Designing a small helical binder for ribonuclease VapC

VapC, here from Actinomycetes, belongs to a family of RNA-cutting bacterial toxins.

Target sequence: MTTLVDSSVWIEFLRRTGSPANLWLRSQLGTAELAVTEPVELEVLAGLNERNVAATELMLGSAVRLTVAPTQDFHAGAAIYRQVRRTGRAVRSVNDCLIAAVALRHGVPIAYRDADFDVIAEVTGLEVVRL

Starting binder, 68 residues: DVDDEMLDLLDEVKRRVESTKLTAAQKRLFKRFQNDIFEAFMTGGIGSPEANAILAKLAKRFLELISQ

Predicted complex (target, then binder):
């Protein structure tokens, strides 16, 4: 089973041993396939101290890459953002909508810690693993 | 210091992988090395002496194996 792992899970994993994200990722080793997409990689790598970039790039390179489809995923992400807004709720990140669009197109769940995905899942039916 | 050694080794790993057409066997070794980085970060948080010591060992081992 392939799961797209959101930035919030990777960031918590990297920052804290013993965190829920850390324990969850440990439980997935050997039994599940972890995936990343470019907007996740962008968020993770942008937030790193320079000394930590190389090791993190190498680690993320072991995950399955679900490449953003030009135009299609961007337009779908924008539509998700508008759909959420029409319900009177808000997401904090347009990037989270893009990540959701990638997951929906591939039919894979997203593992996350960011509340944006609670809202996105409700309006889109996105399958999720809330940590 | 251990952090500088680790960074030098990781830079060398990236250089070798990017500059060389790896064989199928070498690609499997590289994938295993990448997966082992997860274990380093599970032992110590990112940037920790514990994780960095493990990363240095992993990088040295990988570089030795692809030089055979």

The site is mostly helical. The target's F13, L14, A55, L58 and M59 form a nonpolar surface bordered by R15, R26, R51 and E57. Every structure and outcome here is a model's prediction, plausible but unmeasured. Each candidate applies swaps to the incumbent, the best binder so far. Residues are the binder's unless assigned to the target.

Is K14V/I46W predicted to bind weaker than the starting design, or stronger? Far weaker, most likely. In helix 1, valine gives up K14's salt bridge to target E57. In the loop, I46 lies against target L14 and hydrogen-bonds to it backbone to backbone. The bulkier tryptophan loses both contacts. Either swap could be costly.

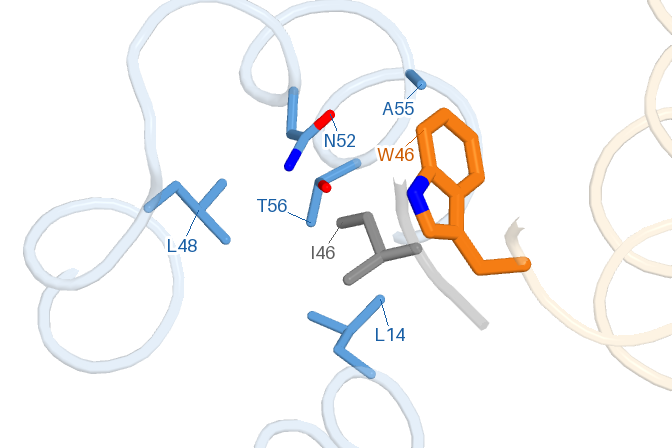
I46W near target L14, N52 and A55, with the old side chain gray, the new one orange and target residues blue. Only one of the repeated predictions is pictured each time, with dashes for its possible hydrogen bonds; the description keeps to bonds found in a majority of the models.

Is there any binding benefit from F38A/F41W? None; it's a predicted liability. Both positions sit in helix 2. Alanine keeps target F13 and M59 but cannot reach W10 and L29, while tryptophan trades target F13 for T56. The loop's backbone bond also goes, suggesting a disturbed fit.

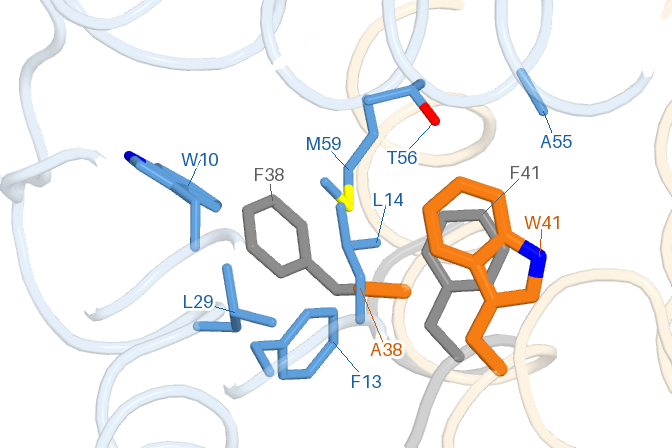
F38A and F41W among target W10, F13, L14, L29 and M59.

Is Q34D/I37V worse at binding than the incumbent? Yes, far worse by prediction. In helix 2, Q34 hydrogen-bonds to target L58's backbone, and I37 rests on target L58 and M59. The candidate has no reliable pose to inspect, but aspartate is shorter and cannot ordinarily donate that bond.

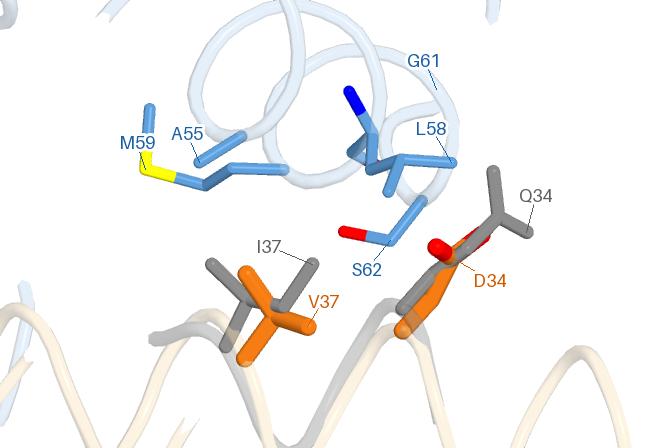
Q34D and I37V beside target L58, M59 and S62.

Would D3E/G45E be expected to bind weaker, or stronger? Stronger, most likely. In helix 1, the longer E3 keeps the salt bridge to target R51 and now lies against it too. In the loop, where glycine makes little contact, E45 meets target R15, R16 and T17 and hydrogen-bonds to T17's backbone. Added reach may help at either position. Both swaps carry forward.

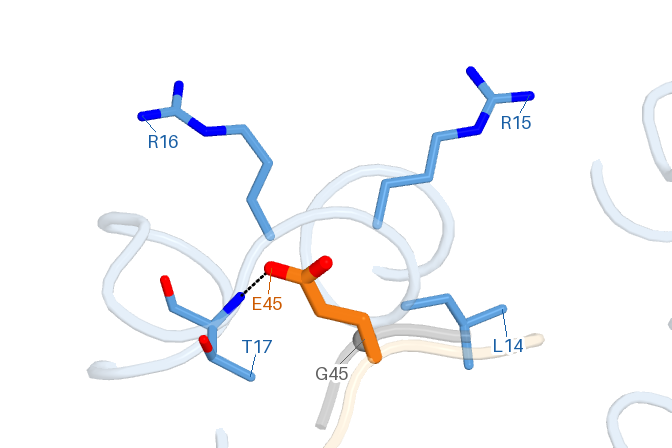
G45E beside target R15, R16 and T17.

Does binding gain anything from L7Y/G44E/E45F? No benefit and no harm are expected. Tyrosine rests on target R51 as leucine does, and loop position 44 still only grazes target T17. F45 keeps target R15 but loses R16 and T17, so E45's hydrogen bond looks dispensable. The incumbent stays.

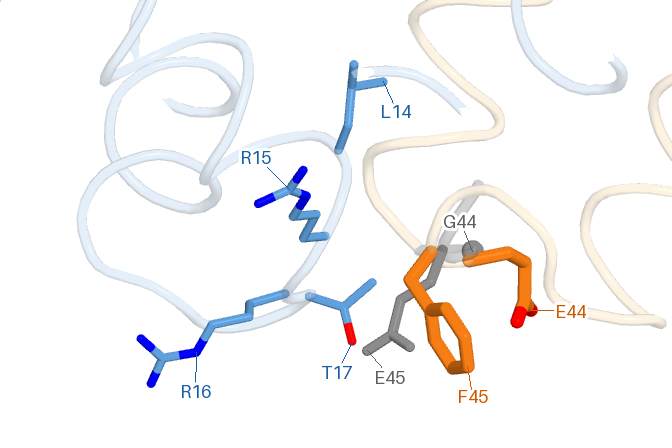
G44E and E45F near target R15, R16 and T17.

Is E3L/D4N a poorer binder than the incumbent? Yes, the model predicts so. E3 and D4 both form salt bridges with target R51. Leucine keeps only the packing, and asparagine makes no lasting contact. Leaving that arginine without an acidic partner probably explains the loss.

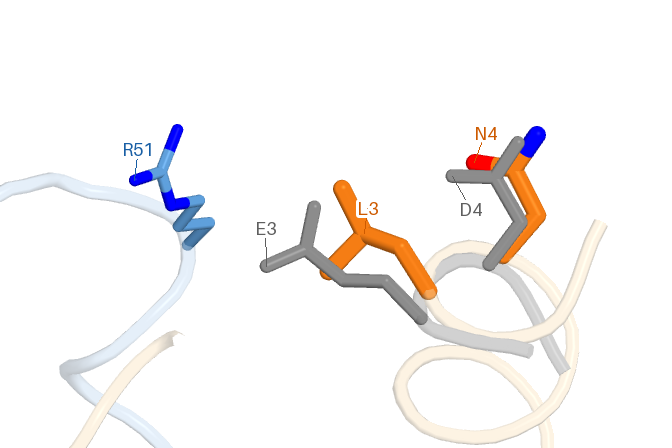
E3L and D4N next to target R51.

Would M42A/E45Q weaken predicted binding or strengthen it? Weaken it, most likely. In helix 2, alanine still touches target F13 and R26, with less surface than methionine offers. Q45 only brushes target R15 and T17, and I46's backbone bond disappears. The end of the helix and the loop may both sit less snugly.

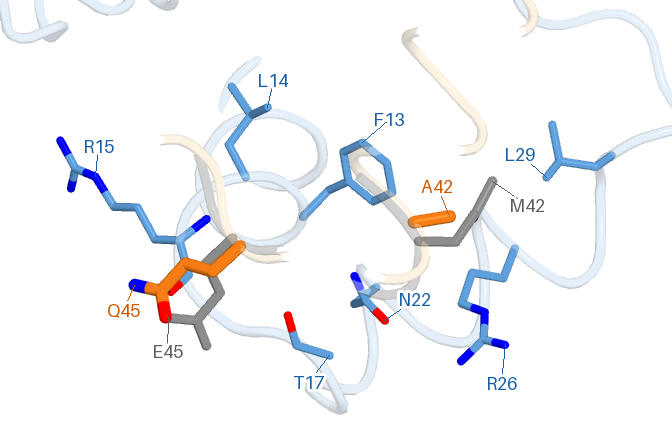
M42A and E45Q with target F13, R15, T17 and R26.

Any benefit from F30M/M42E? None; it's a large predicted liability. In helix 2, methionine nearly loses F30's contact with target L58. E42 leaves target F13 and lies against R26 and L29, forming no salt bridge. Both swaps appear to uncover nonpolar target surface.

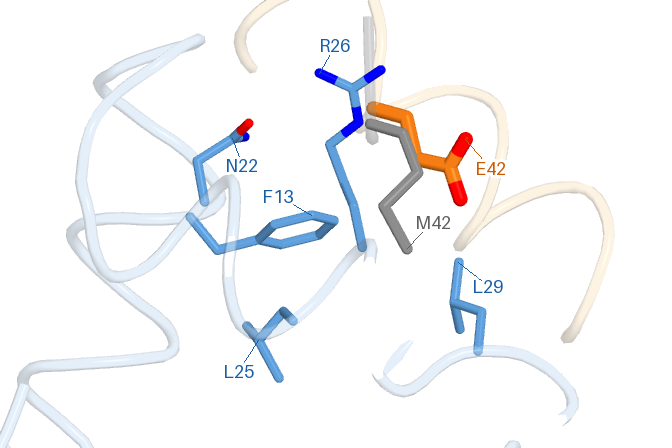
M42E among target F13, R26 and L29.

Is I37V/I46Y predicted to bind worse than the incumbent? Yes, much worse. Valine still meets target L58 and M59. Tyrosine gains hydrogen bonds to target N52 and T56 but loses the backbone bond to L14, and Q34 lets go of target L58. The new bonds apparently cannot pay for the old.

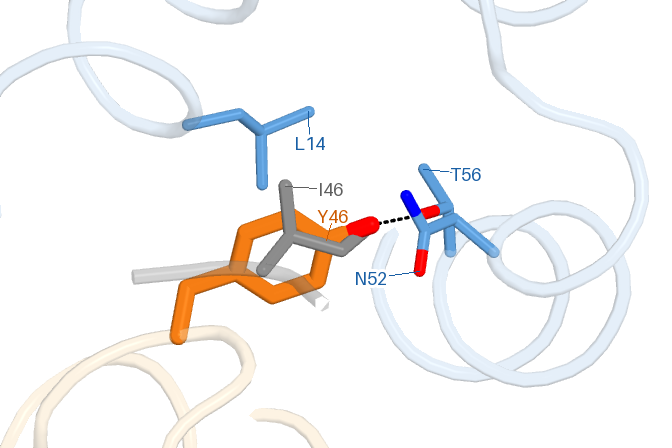
I46Y beside target L14, N52 and T56.

Is L7K/Q34N/F38Y expected to bind more weakly, or more strongly? Much more weakly, most likely. Lysine stays against target R51, though their charges match. Tyrosine adds hydrogen bonds to target S62 and M59's backbone. The shorter N34, however, loses target L58 and G61, and K31 loses target G61 and S62. That edge of the interface seems to loosen.

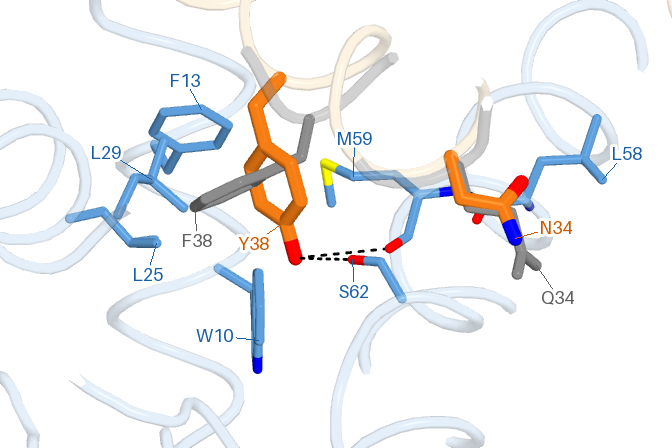
Q34N and F38Y near target F13, L58, M59 and S62.

Is anything gained from Q34Y/F41L? No, a large loss is predicted. Tyrosine replaces the amide that bonds to target L58, and leucine replaces the ring lying on target F13, L14 and M59. The model cannot place this candidate with confidence, so its contacts offer no explanation.

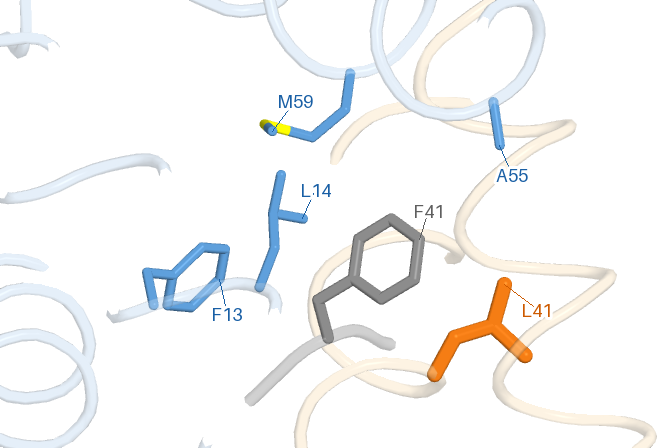
F41L, overlaid on the incumbent's pose, with target F13, L14 and M59.

Is M42G/I46Y/G47S worse at binding? Yes, worse by prediction. Glycine makes backbone bonds to target N22 and R26 but has no side chain to cover F13. Tyrosine keeps its packing yet again lacks the backbone bond to target L14. In the loop, S47 only skims target R51 and N52. The first two swaps are the likelier culprits.

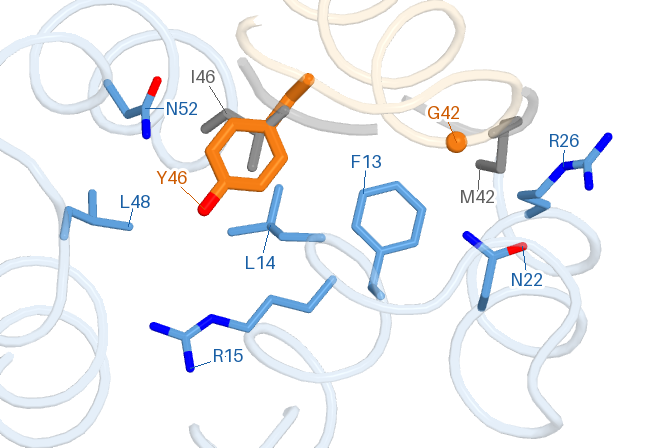
M42G and I46Y among target F13, L14, N22, R26 and N52.

Would L7M/I46L be predicted to bind weaker, or stronger? Probably neither; roughly equal. Methionine takes over the contact with target R51. Leucine preserves the packing on target L14 and N52 along with the backbone bond, suggesting that isoleucine's size matters more than its branching. The incumbent holds.

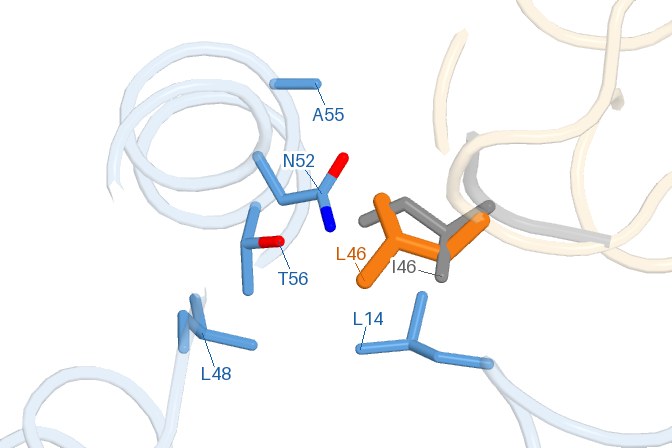
I46L beside target L14 and N52.

Any binding benefit from N35H/F41V? None; expect a liability. In helix 2, histidine stays as peripheral as asparagine, grazing target L29 and S62. Valine keeps target F13 and M59 but loses L14, plausibly because it is too short. Q34's hydrogen bond goes as well.

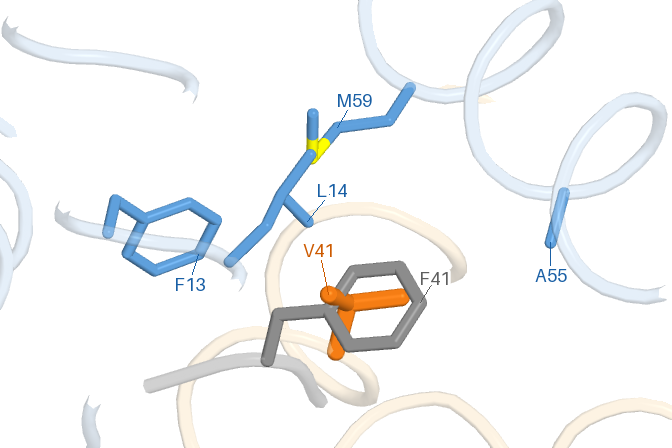
F41V among target F13, L14 and M59.

Is D4V/L7R/E45R worse than the incumbent? No, their predicted binding is comparable. Valine drops a salt bridge to target R51, but E3's remains and may suffice. R7 lies on target R51, while R45 lies on target R15 and bonds through its backbone to T17. These two positions seem to tolerate positive charge. Nothing carries forward.

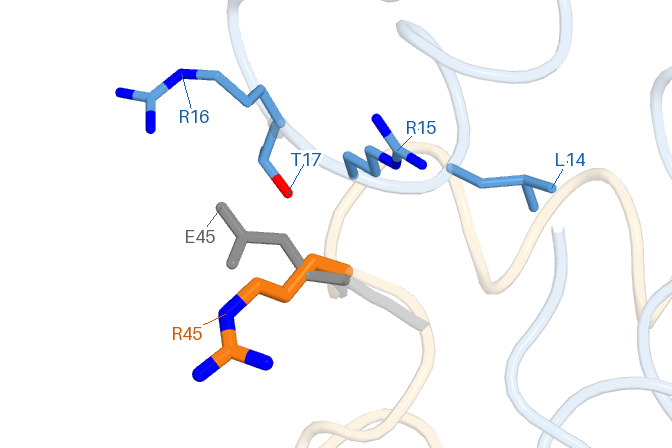
E45R next to target R15, R16 and T17.

Is F41L/T43L/E45M expected to bind weaker, or stronger? Weaker, most likely. Like valine, leucine at 41 fails to reach target L14, and I46's backbone bond to that residue is lost. L43, ending helix 2, makes only a glancing contact, and M45 gives up E45's close ones. Losing hold of target L14 is a plausible cause.

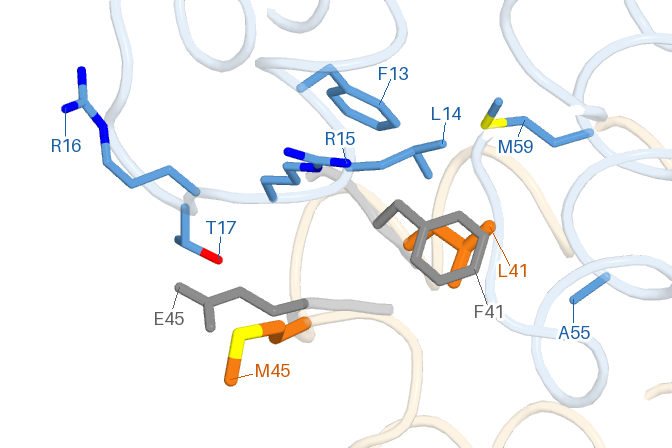
F41L and E45M with target F13, L14, R15, T17 and M59.

Does binding benefit from N35K/F38L/G44N? Yes, a benefit is predicted. The longer K35 settles against target S62, which asparagine only brushes. Leucine keeps target F13 and M59 while giving up W10, L29 and L34, and F41 regains target A55. N44 remains marginal at target T17. A smaller residue at 38, still bulkier than alanine, may seat the helix better, though no swap is isolated. All three are kept.

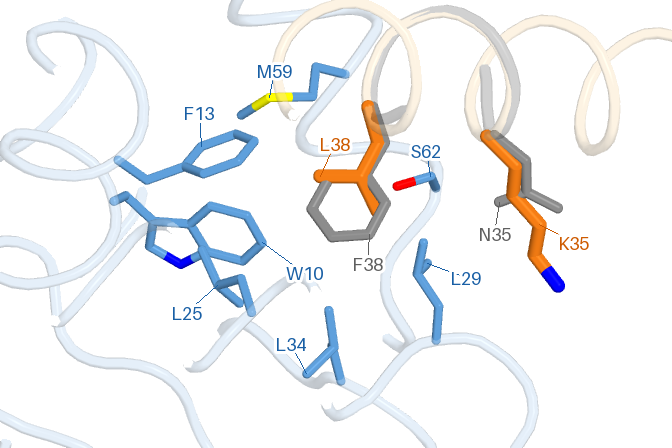
N35K and F38L near target F13, M59 and S62.

That candidate is the best overall. It carries D3E/N35K/F38L/G44N/G45E and is predicted to bind far better than the start, with a confidently modelled interface.

Final binder: DVEDEMLDLLDEVKRRVESTKLTAAQKRLFKRFQKDILEAFMTNEIGSPEANAILAKLAKRFLELISQ

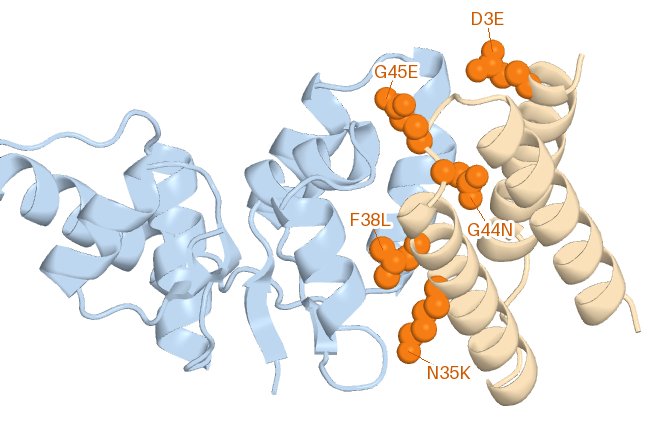
The final complex, target pale blue and binder pale orange, with side chains that differ from the start as orange spheres.

What does this target want? Swaps always come in groups, so each preference is an inference. The predictions favor a nonpolar face on helix 2: F30 and I37 on target L58, leucine at 38 and phenylalanine at 41 over target F13 and M59, and methionine at 42 on target F13 and R26. They favor glutamine at 34 for its bond to target L58's backbone, and isoleucine or leucine at 46 against target L14.

At the rim, the predictions favor at least one acid by target R51, K14 opposite target E57, and perhaps lysine at 35. Positions 7, 44 and 45 accept varied side chains. Every candidate that replaces Q34 or F41, shortens I37, puts a tiny or acidic residue at 42, or puts an aromatic ring at 46 has weaker predicted binding, so those are the changes to avoid.